User: An aspartate sits near the N terminus of this target, a CENP-V/GFA domain-containing protein from Teratosphaeriaceae. How does the starting nanobody meet it?

Target: MPDFPWPEATEEEATYDLHCHCGTIRYTITISPPLYAEHSAKGDQYPAVECACSWCQRNGEICVHPLSKNVKWIHGGDHRNEYYFGKKIAPHWFCKTCASTLGGDMGPLMKKMGMEERMTINLRMLKDFDRTKLKINPVTAMKEAQPKYEDYIDRLYAESNEK

Starting nanobody: QVKLEESGGGLVQAGGSLRLSCAASGRTFHSFFNGWFRQTPGKERELVAAISWNGKNTHYADSVKGRFTISRDNAKSTVYLQMNSLKPEDTAVYYCAAFDLAAFELYWGPGTQVTVSS

Predicted structure:
């Protein structure tokens, strides 16, 4: 089992453009190795993760984990809404207008653990997204992630006992 | 539910050694990070050491480098902190922690007291 859901950096890096569906939020990520094999002289390719946590499973996120300093909000970064769940410690972002899910900020928690800050970034927002060009490791590390899926039907009936 | 439980704390003379253990149970966990924090009254918990799941990546606070060693035994679902050359300023409650990268969550044990007398 790998140590992290992200690979070790190589001597090669590349920068990619992302935007939400409505185009309001525009940003770049710089990662190593590059996302696409043709962007590496050695053929190295960043293995993205299909996360199995309850949030990502419902939103279909394909994640990479760049260093926070390597994520640049070019336009509309303030147009992100935040969603908190579980212990509600760190945000998951979505666009206020089009609801595109962008990823989330695990940086403060990583800093607390003595690690360099990183974000989770949803590659479905890539400019010219093409899943067939990506290396994707399905359901690798996140099966045990909390909170687990609940349908919450019992909570709904308990809260709406006035008829 | 992740449950963490520390053991191995106690009273020790300055210059002595202790080994703390953190046993994980329930749905433990290929957490990608495990760590030890410590806290004195009136202060926030501070990181002492952290270790990645396969042990290749470790981090230590400057105040404990060369004296403390973090390790893990994944077959026993246990993380260890070997504390050598203990000093009175190492006196604190020591907490085991597990960081779940997917859920952006940090889980804690109840803590174990370490007291280093001069």
């Amino acid at each position: 089992m790998p140590d992290f859901p992200w690979p070790e950096a190589t001597e090669e890096e590349a920068t990619y453009d992302l935007h939400c569906h409505c185009g309001t939020i525009r940003y770049t990520i710089t990662i190593s190795p590059p996302l696409y094999a043709e962007h590496s002289a050695k053929g190295d390719q960043y293995p993205a993760v299909e996360c199995a946590c309850s949030w990502c499973q419902r939103n279909g996120e394909i994640c990479v984990h760049p260093l926070s300093k390597n994520v640049k909000w070019i336009h509309g970064g303030d147009h992100r809404n935040e969603y908190y769940f579980g212990k509600k410690i760190a945000p998951h972002w979505f666009c206020k207008t089009c609801a595109s899910t962008l990823g989330g900020d695990m940086g403060p928690l990583m800093k607390k653990m003595g690690m360099e800050e990183r974000m989770t970034i949803n590659l479905r927002m890539l400019k010219d997204f093409d899943r067939t060009k990506l290396k994707i490791n399905p359901v690798t590390a996140m099966k045990e992630a909390q909170p687990k899926y609940e349908d919450y039907i019992d909570r709904l009936y308990a809260e709406s006992n006035e008829k | 539910q992740v449950k963490l439980e520390e053991s191995g704390g106690g009273l020790v003379q300055a210059g002595g050694s202790l080994r703390l253990s953190c046993a994980a149970s329930g749905r433990t966990f290929h957490s990608f990070f495990n760590g030890w924090f410590r806290q004195t009254p009136g202060k926030e918990r501070e990181l002492v050491a952290a270790i990645s799941w396969n042990g290749k990546n470790t981090h230590y606070a400057d105040s404990v480098k060369g004296r403390f060693t973090i390790s893990r035994d994944n077959a026993k679902s246990t993380v260890y902190l070997q504390m050598n050359s203990l000093k009175p300023e190492d006196t604190a409650v020591y907490y085991c922690a597990a960081f779940d990268l997917a859920a952006f969550e940090l889980y804690w044990g109840p803590g174990t007291q370490v007291t280093v007398s001069s």

Expert: That is the target's D3, hydrogen-bonded by the binder's CDR2. CDR3 lies against the target's helical M106, L109 and M110 and its K87 loop, while CDR1 and the framework cover its M113. Numbering is sequential along each chain, with no antibody scheme. All structures and binding changes here are computed by a model that scores predicted interfaces, and none is measured.

User: Each round alters the incumbent, the best design so far. What do F32R and A50L do?

Expert: They are predicted to be tolerated, with no gain, so the incumbent stays. In CDR1, arginine trades phenylalanine's contact with the target's M142 for its N-terminal tail, hydrogen-bonding to the P2 backbone. In CDR2, leucine reaches the target's M113, but the binder's F37 loses it.

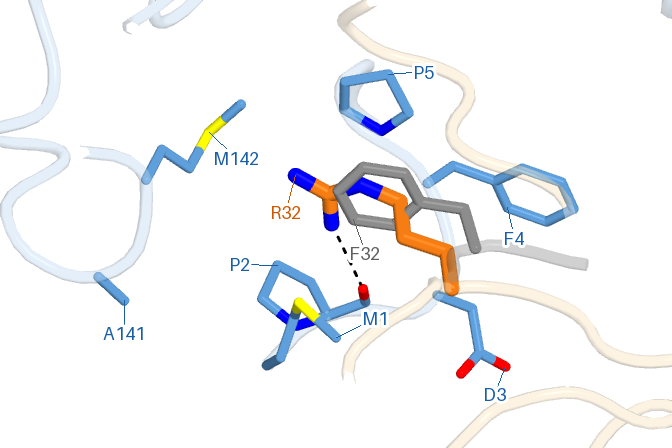
F32R beside the target's M1 to P5 and M142, with the old side chain gray, the new one orange and target residues blue. In every panel, a dashed line is a polar contact in that particular model; only those that persist from model to model count as bonds in the text.

User: What about G35L with L101M?

Expert: The pair is far inferior by the score, and no reliable pose emerges. G35 in CDR1 grazed the target's M113, while L101 in CDR3 met its P5, W6 and M106. Crowding where glycine sat is plausible, but neither swap is isolated.

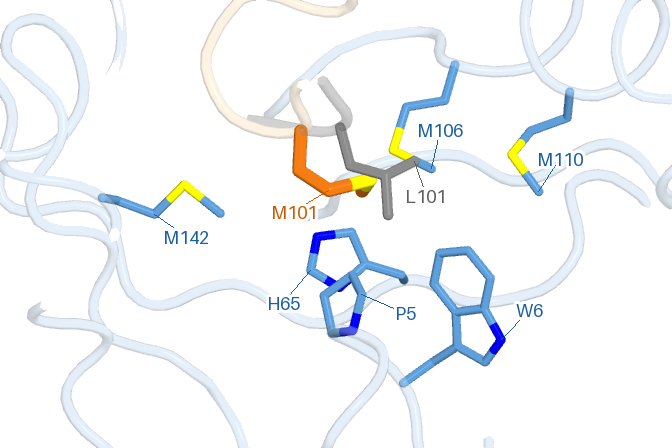
L101M with the target's P5, W6 and M106.

User: And N54L?

Expert: It is predicted to be advantageous and becomes the incumbent. This CDR2 position keeps its backbone hydrogen bond to the target's D3, which needs no particular side chain. Leucine adds contact with the target's P2, whose nonpolar ring probably suits it better than an amide.

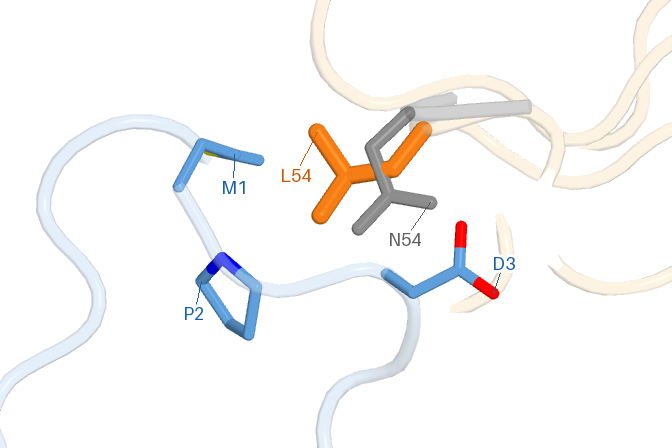
N54L with the target's M1, P2 and D3.

User: How does F99L fare?

Expert: The score is about level, and the swap is not kept. In CDR3, leucine retains the target's L109 and M113 but gives up M110. An aromatic ring appears unnecessary against this helix.

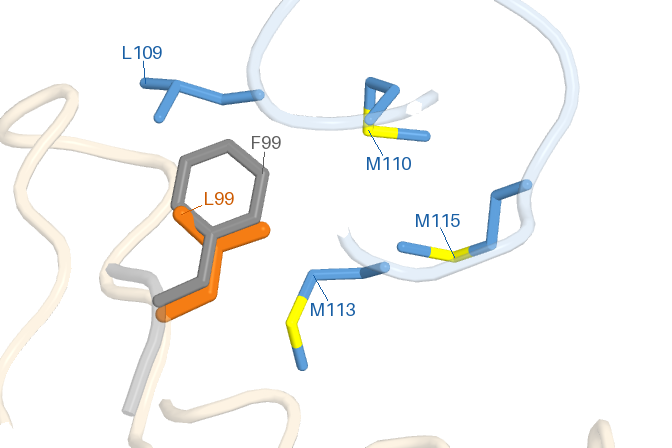
F99L with the target's L109, M110 and M113.

User: What happens with S52L?

Expert: It is predicted to be severely damaging, with no dependable placement on the target. This CDR2 serine hydrogen-bonded to the target's D3 and lay against its F4. Leucine cannot make that bond and may be too bulky.

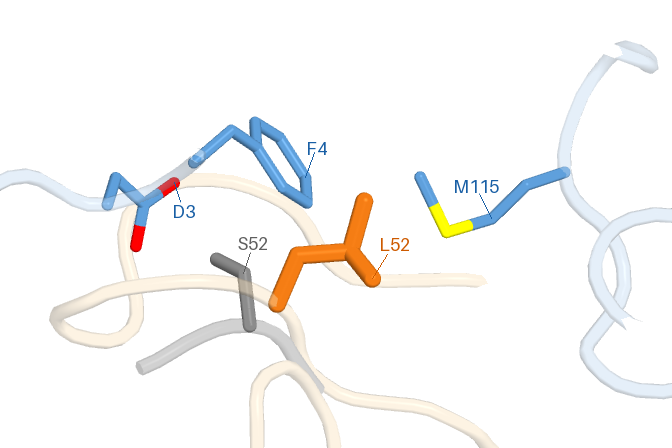
S52L laid onto the earlier pose, with the target's D3 and F4.

User: Take L54S, F99L and F104Y together.

Expert: That variant is inferior by the score. Serine gains a hydrogen bond to the target's D3 but loses P2. Tyrosine in CDR3 keeps the target's A90, H92, G104 and M106 and adds a hydrogen bond to T120. Since F99L alone was neutral, suspicion falls on the other swaps, despite their new bonds.

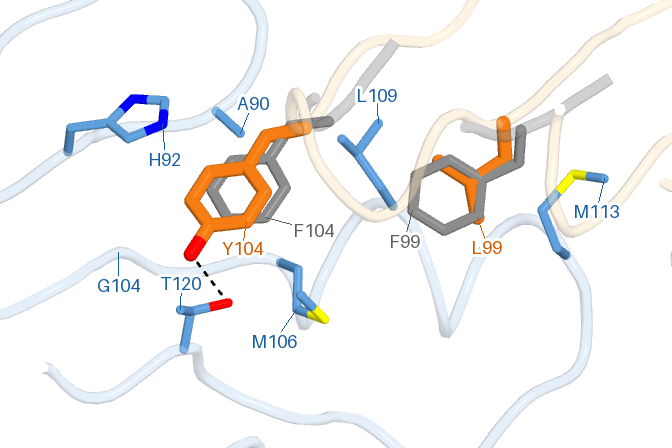
F104Y and F99L with the target's H92, M106, L109, M113 and T120.

User: What does S52R do?

Expert: The score falls far below the incumbent's, and the model finds no convincing pose. Arginine could in principle pair with the target's D3, yet it fares like leucine. The position probably needs serine's small size along with its hydroxyl.

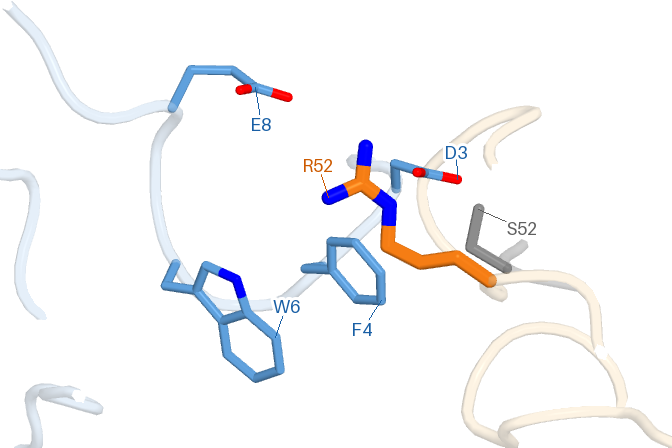
S52R laid onto the earlier pose, with the target's D3, F4, W6 and E8.

User: And G35V?

Expert: The prediction is that it is damaging. Valine makes fuller contact with the target's M113, but the binder's T28 loses the target's E144, and its H59 loses a hydrogen bond to the target's G114 backbone. Added bulk may shift the whole fit, consistent with the G35L variant.

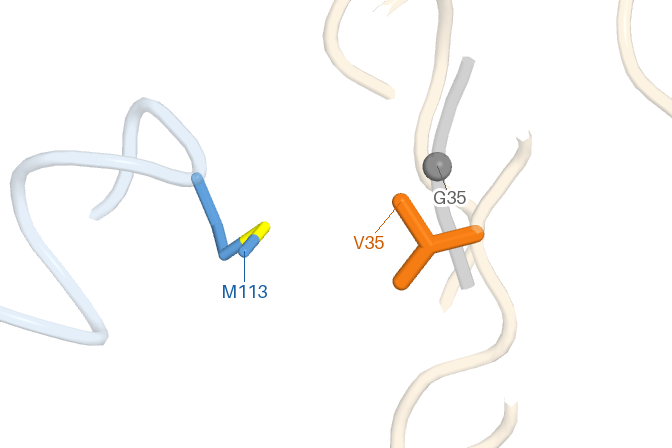
G35V with the target's M113.

User: How about W53R with F99L?

Expert: This pair is superior by the score, and both swaps carry forward. Tryptophan in CDR2 met the target's M1 and D3. Arginine lies along M1, F4 and P5 and hydrogen-bonds to the P2 and D3 backbone. F99L alone changed little, which points to arginine, probably because its long, flexible donor side chain suits exposed carbonyls.

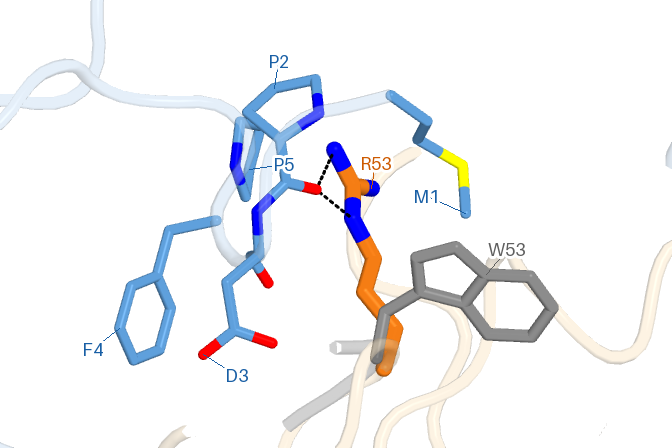
W53R with the target's M1 to P5.

User: What comes of K56D and E105W?

Expert: Together they are predicted to be very damaging. In CDR2, lysine touched the target's D3, whereas aspartate makes no lasting contact and may be repelled. In CDR3, tryptophan still touches the target's K87 but loses G86 and the hydrogen bond to the K87 backbone. Either could be responsible.

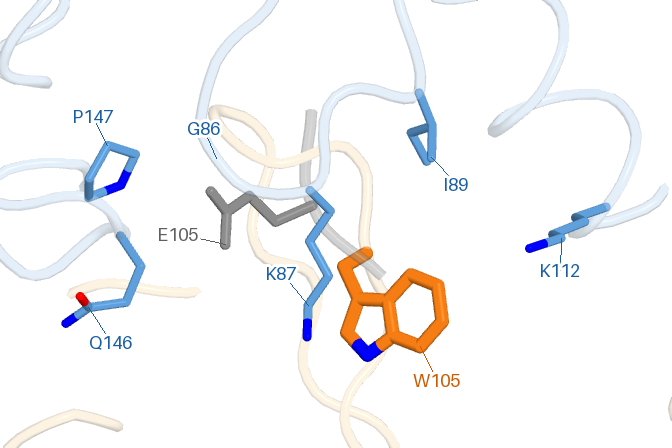
E105W with the target's G86, K87 and Q146.

User: And R27S, F33Y and L106R?

Expert: By the score, they are inferior. In CDR1, serine nearly loses the target's E144, and tyrosine trades its P5 for M113. In CDR3, arginine puts a positive charge near the target's K112, where leucine had made contact. Repulsion is plausible, though the swaps are not separated.

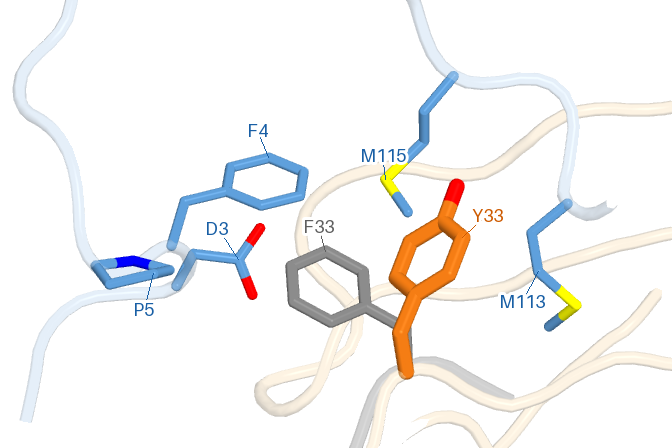
F33Y with the target's F4, P5, M113 and M115.

User: What about G26E, T28R and F33V?

Expert: These CDR1 swaps are predicted to be tolerated, but they do not displace the incumbent. Position 26 stays clear of the target. R28 reaches the target's E144 and A145 as the binder's R27 lets go of E144. Valine keeps the target's M115 but loses F4 and P5, so gains and losses may cancel.

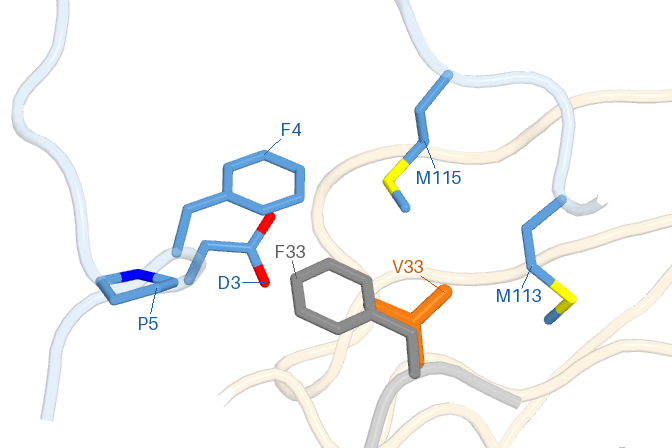
F33V with the target's F4, P5 and M115.

User: How do S52E and A103V turn out?

Expert: They are far inferior by the score. Glutamate loses serine's hold on the target's D3 and F4, touching M115 instead. Valine in CDR3 adds the target's A145 to Q146. The earlier results at 52 implicate glutamate, which is both larger than serine and charged like D3.

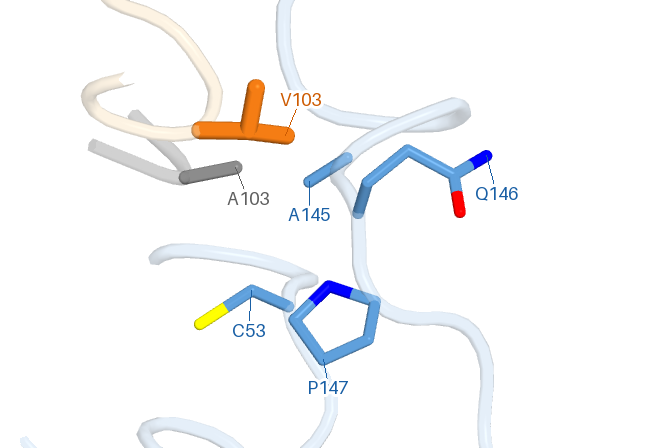
A103V with the target's A145 and Q146.

User: And L101G with Y107I?

Expert: The score hardly moves, so the incumbent stands. Glycine gives up the target's P5, W6, M106 and M110, and isoleucine in CDR3 only brushes its K87. The binder's F32 and F33 pick up the target's F4, P5 and W6 between them, which may compensate.

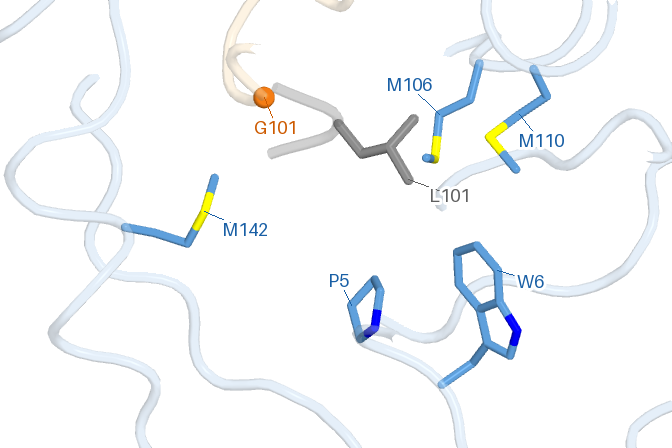
L101G with the target's P5, W6, M106 and M110.

User: What do L54Y and E105I bring?

Expert: They are predicted to be damaging. Tyrosine adds the target's M1, but the binder's H30 and R53 lose it. Isoleucine touches the target's K87 and Q146 without glutamate's hydrogen bond to the K87 backbone. That bond also vanished with E105W, though neither variant isolates its value.

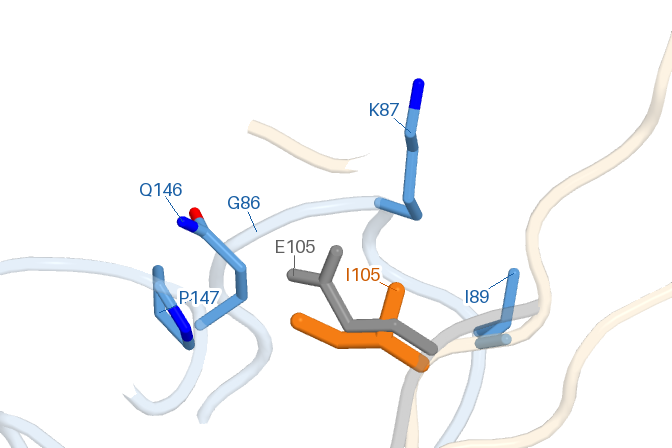
E105I with the target's G86, K87 and Q146.

User: Consider K56D with L99F.

Expert: The predicted damage is large, and no trustworthy pose remains. Lysine had touched the target's D3, and leucine its L109 and M113. Phenylalanine served equally well at 99 earlier, while both K56D variants fare very badly, so an acid near D3 is the likelier cause.

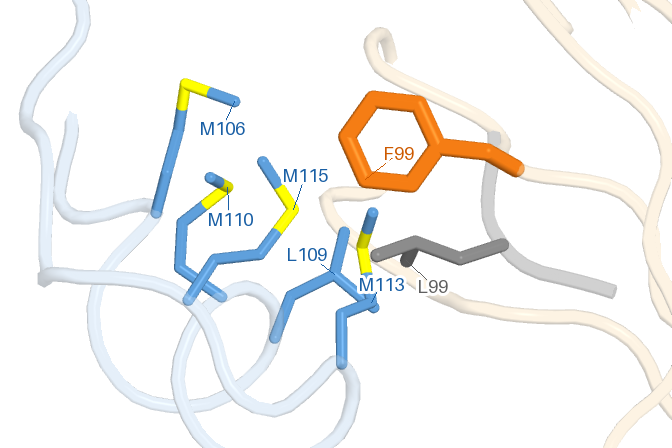
L99F with the target's L109, M110 and M113.

User: What about F33V, L101V and A102L?

Expert: This combination is predicted to be advantageous and becomes the incumbent. V33 meets the target's M113 and M115, leaving F4 and P5, which the binder's F32 takes up. V101 keeps the target's P5, W6 and M106. In CDR3, alanine only skimmed the target's C51 and C53, whereas L102 reaches P5, V139 and M142. The nonpolar surfaces may fit together better, but no single swap can be credited.

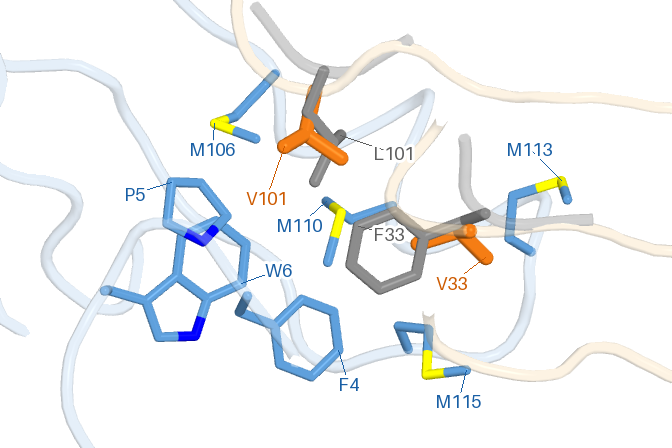
L101V and F33V with the target's P5, W6, M106, M113 and M115.

User: And F32D?

Expert: It is predicted to be tolerated, without improvement, and is not kept. Phenylalanine lay along the target's M1, D3, F4 and P5, while aspartate makes only faint contact. A new salt bridge from the binder's K56 to the target's E8 may offset this, but the contacts do not fully explain the result.

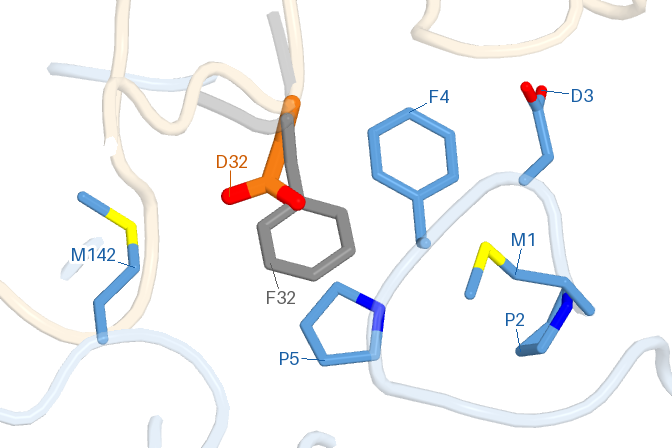
F32D with the target's M1, D3, F4 and P5.

User: Which design is best overall?

Expert: The one carrying F33V, W53R, N54L, F99L, L101V and A102L. It is far superior to the start by the score, and its interface is confidently predicted.

Final nanobody: QVKLEESGGGLVQAGGSLRLSCAASGRTFHSFVNGWFRQTPGKERELVAAISRLGKNTHYADSVKGRFTISRDNAKSTVYLQMNSLKPEDTAVYYCAALDVLAFELYWGPGTQVTVSS

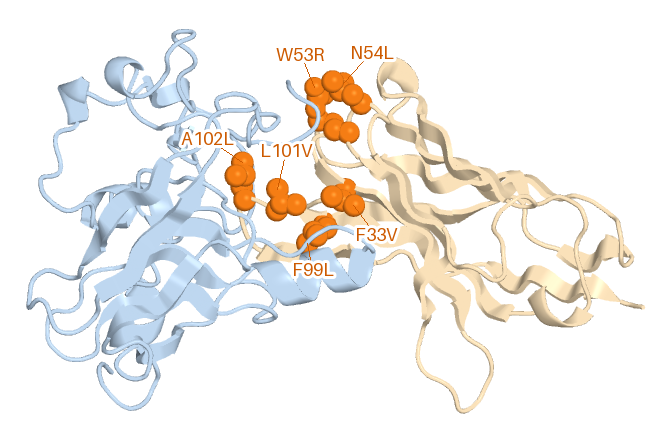
The whole final complex, with the target pale blue, the binder pale orange and side chains that differ from the start as orange spheres.

User: So what does this target want from a binder?

Expert: The predictions favor a close CDR2 grip on the target's N-terminal tail. That means a small hydrogen-bonding serine at binder position 52 for the target's D3, arginine at 53 for the tail's backbone, and leucine at 54 against its P2.

They also favor moderate-sized nonpolar side chains on the target's hydrophobic surface: binder V33 by its M113 and M115, L99 by L109 and M113, V101 by W6 and M106, and L102 by P5, V139 and M142. The binder's F104 stays against the target's H92 and M106, and its E105 bonds to the target's K87 backbone, though neither was tested alone. Binder position 32 appears permissive.

The clearest things to avoid are larger side chains at binder positions 52 and 35. With less certainty, the predictions also disfavor an acid at 56, loss of glutamate at 105, and a positive charge at 106 facing the target's K112.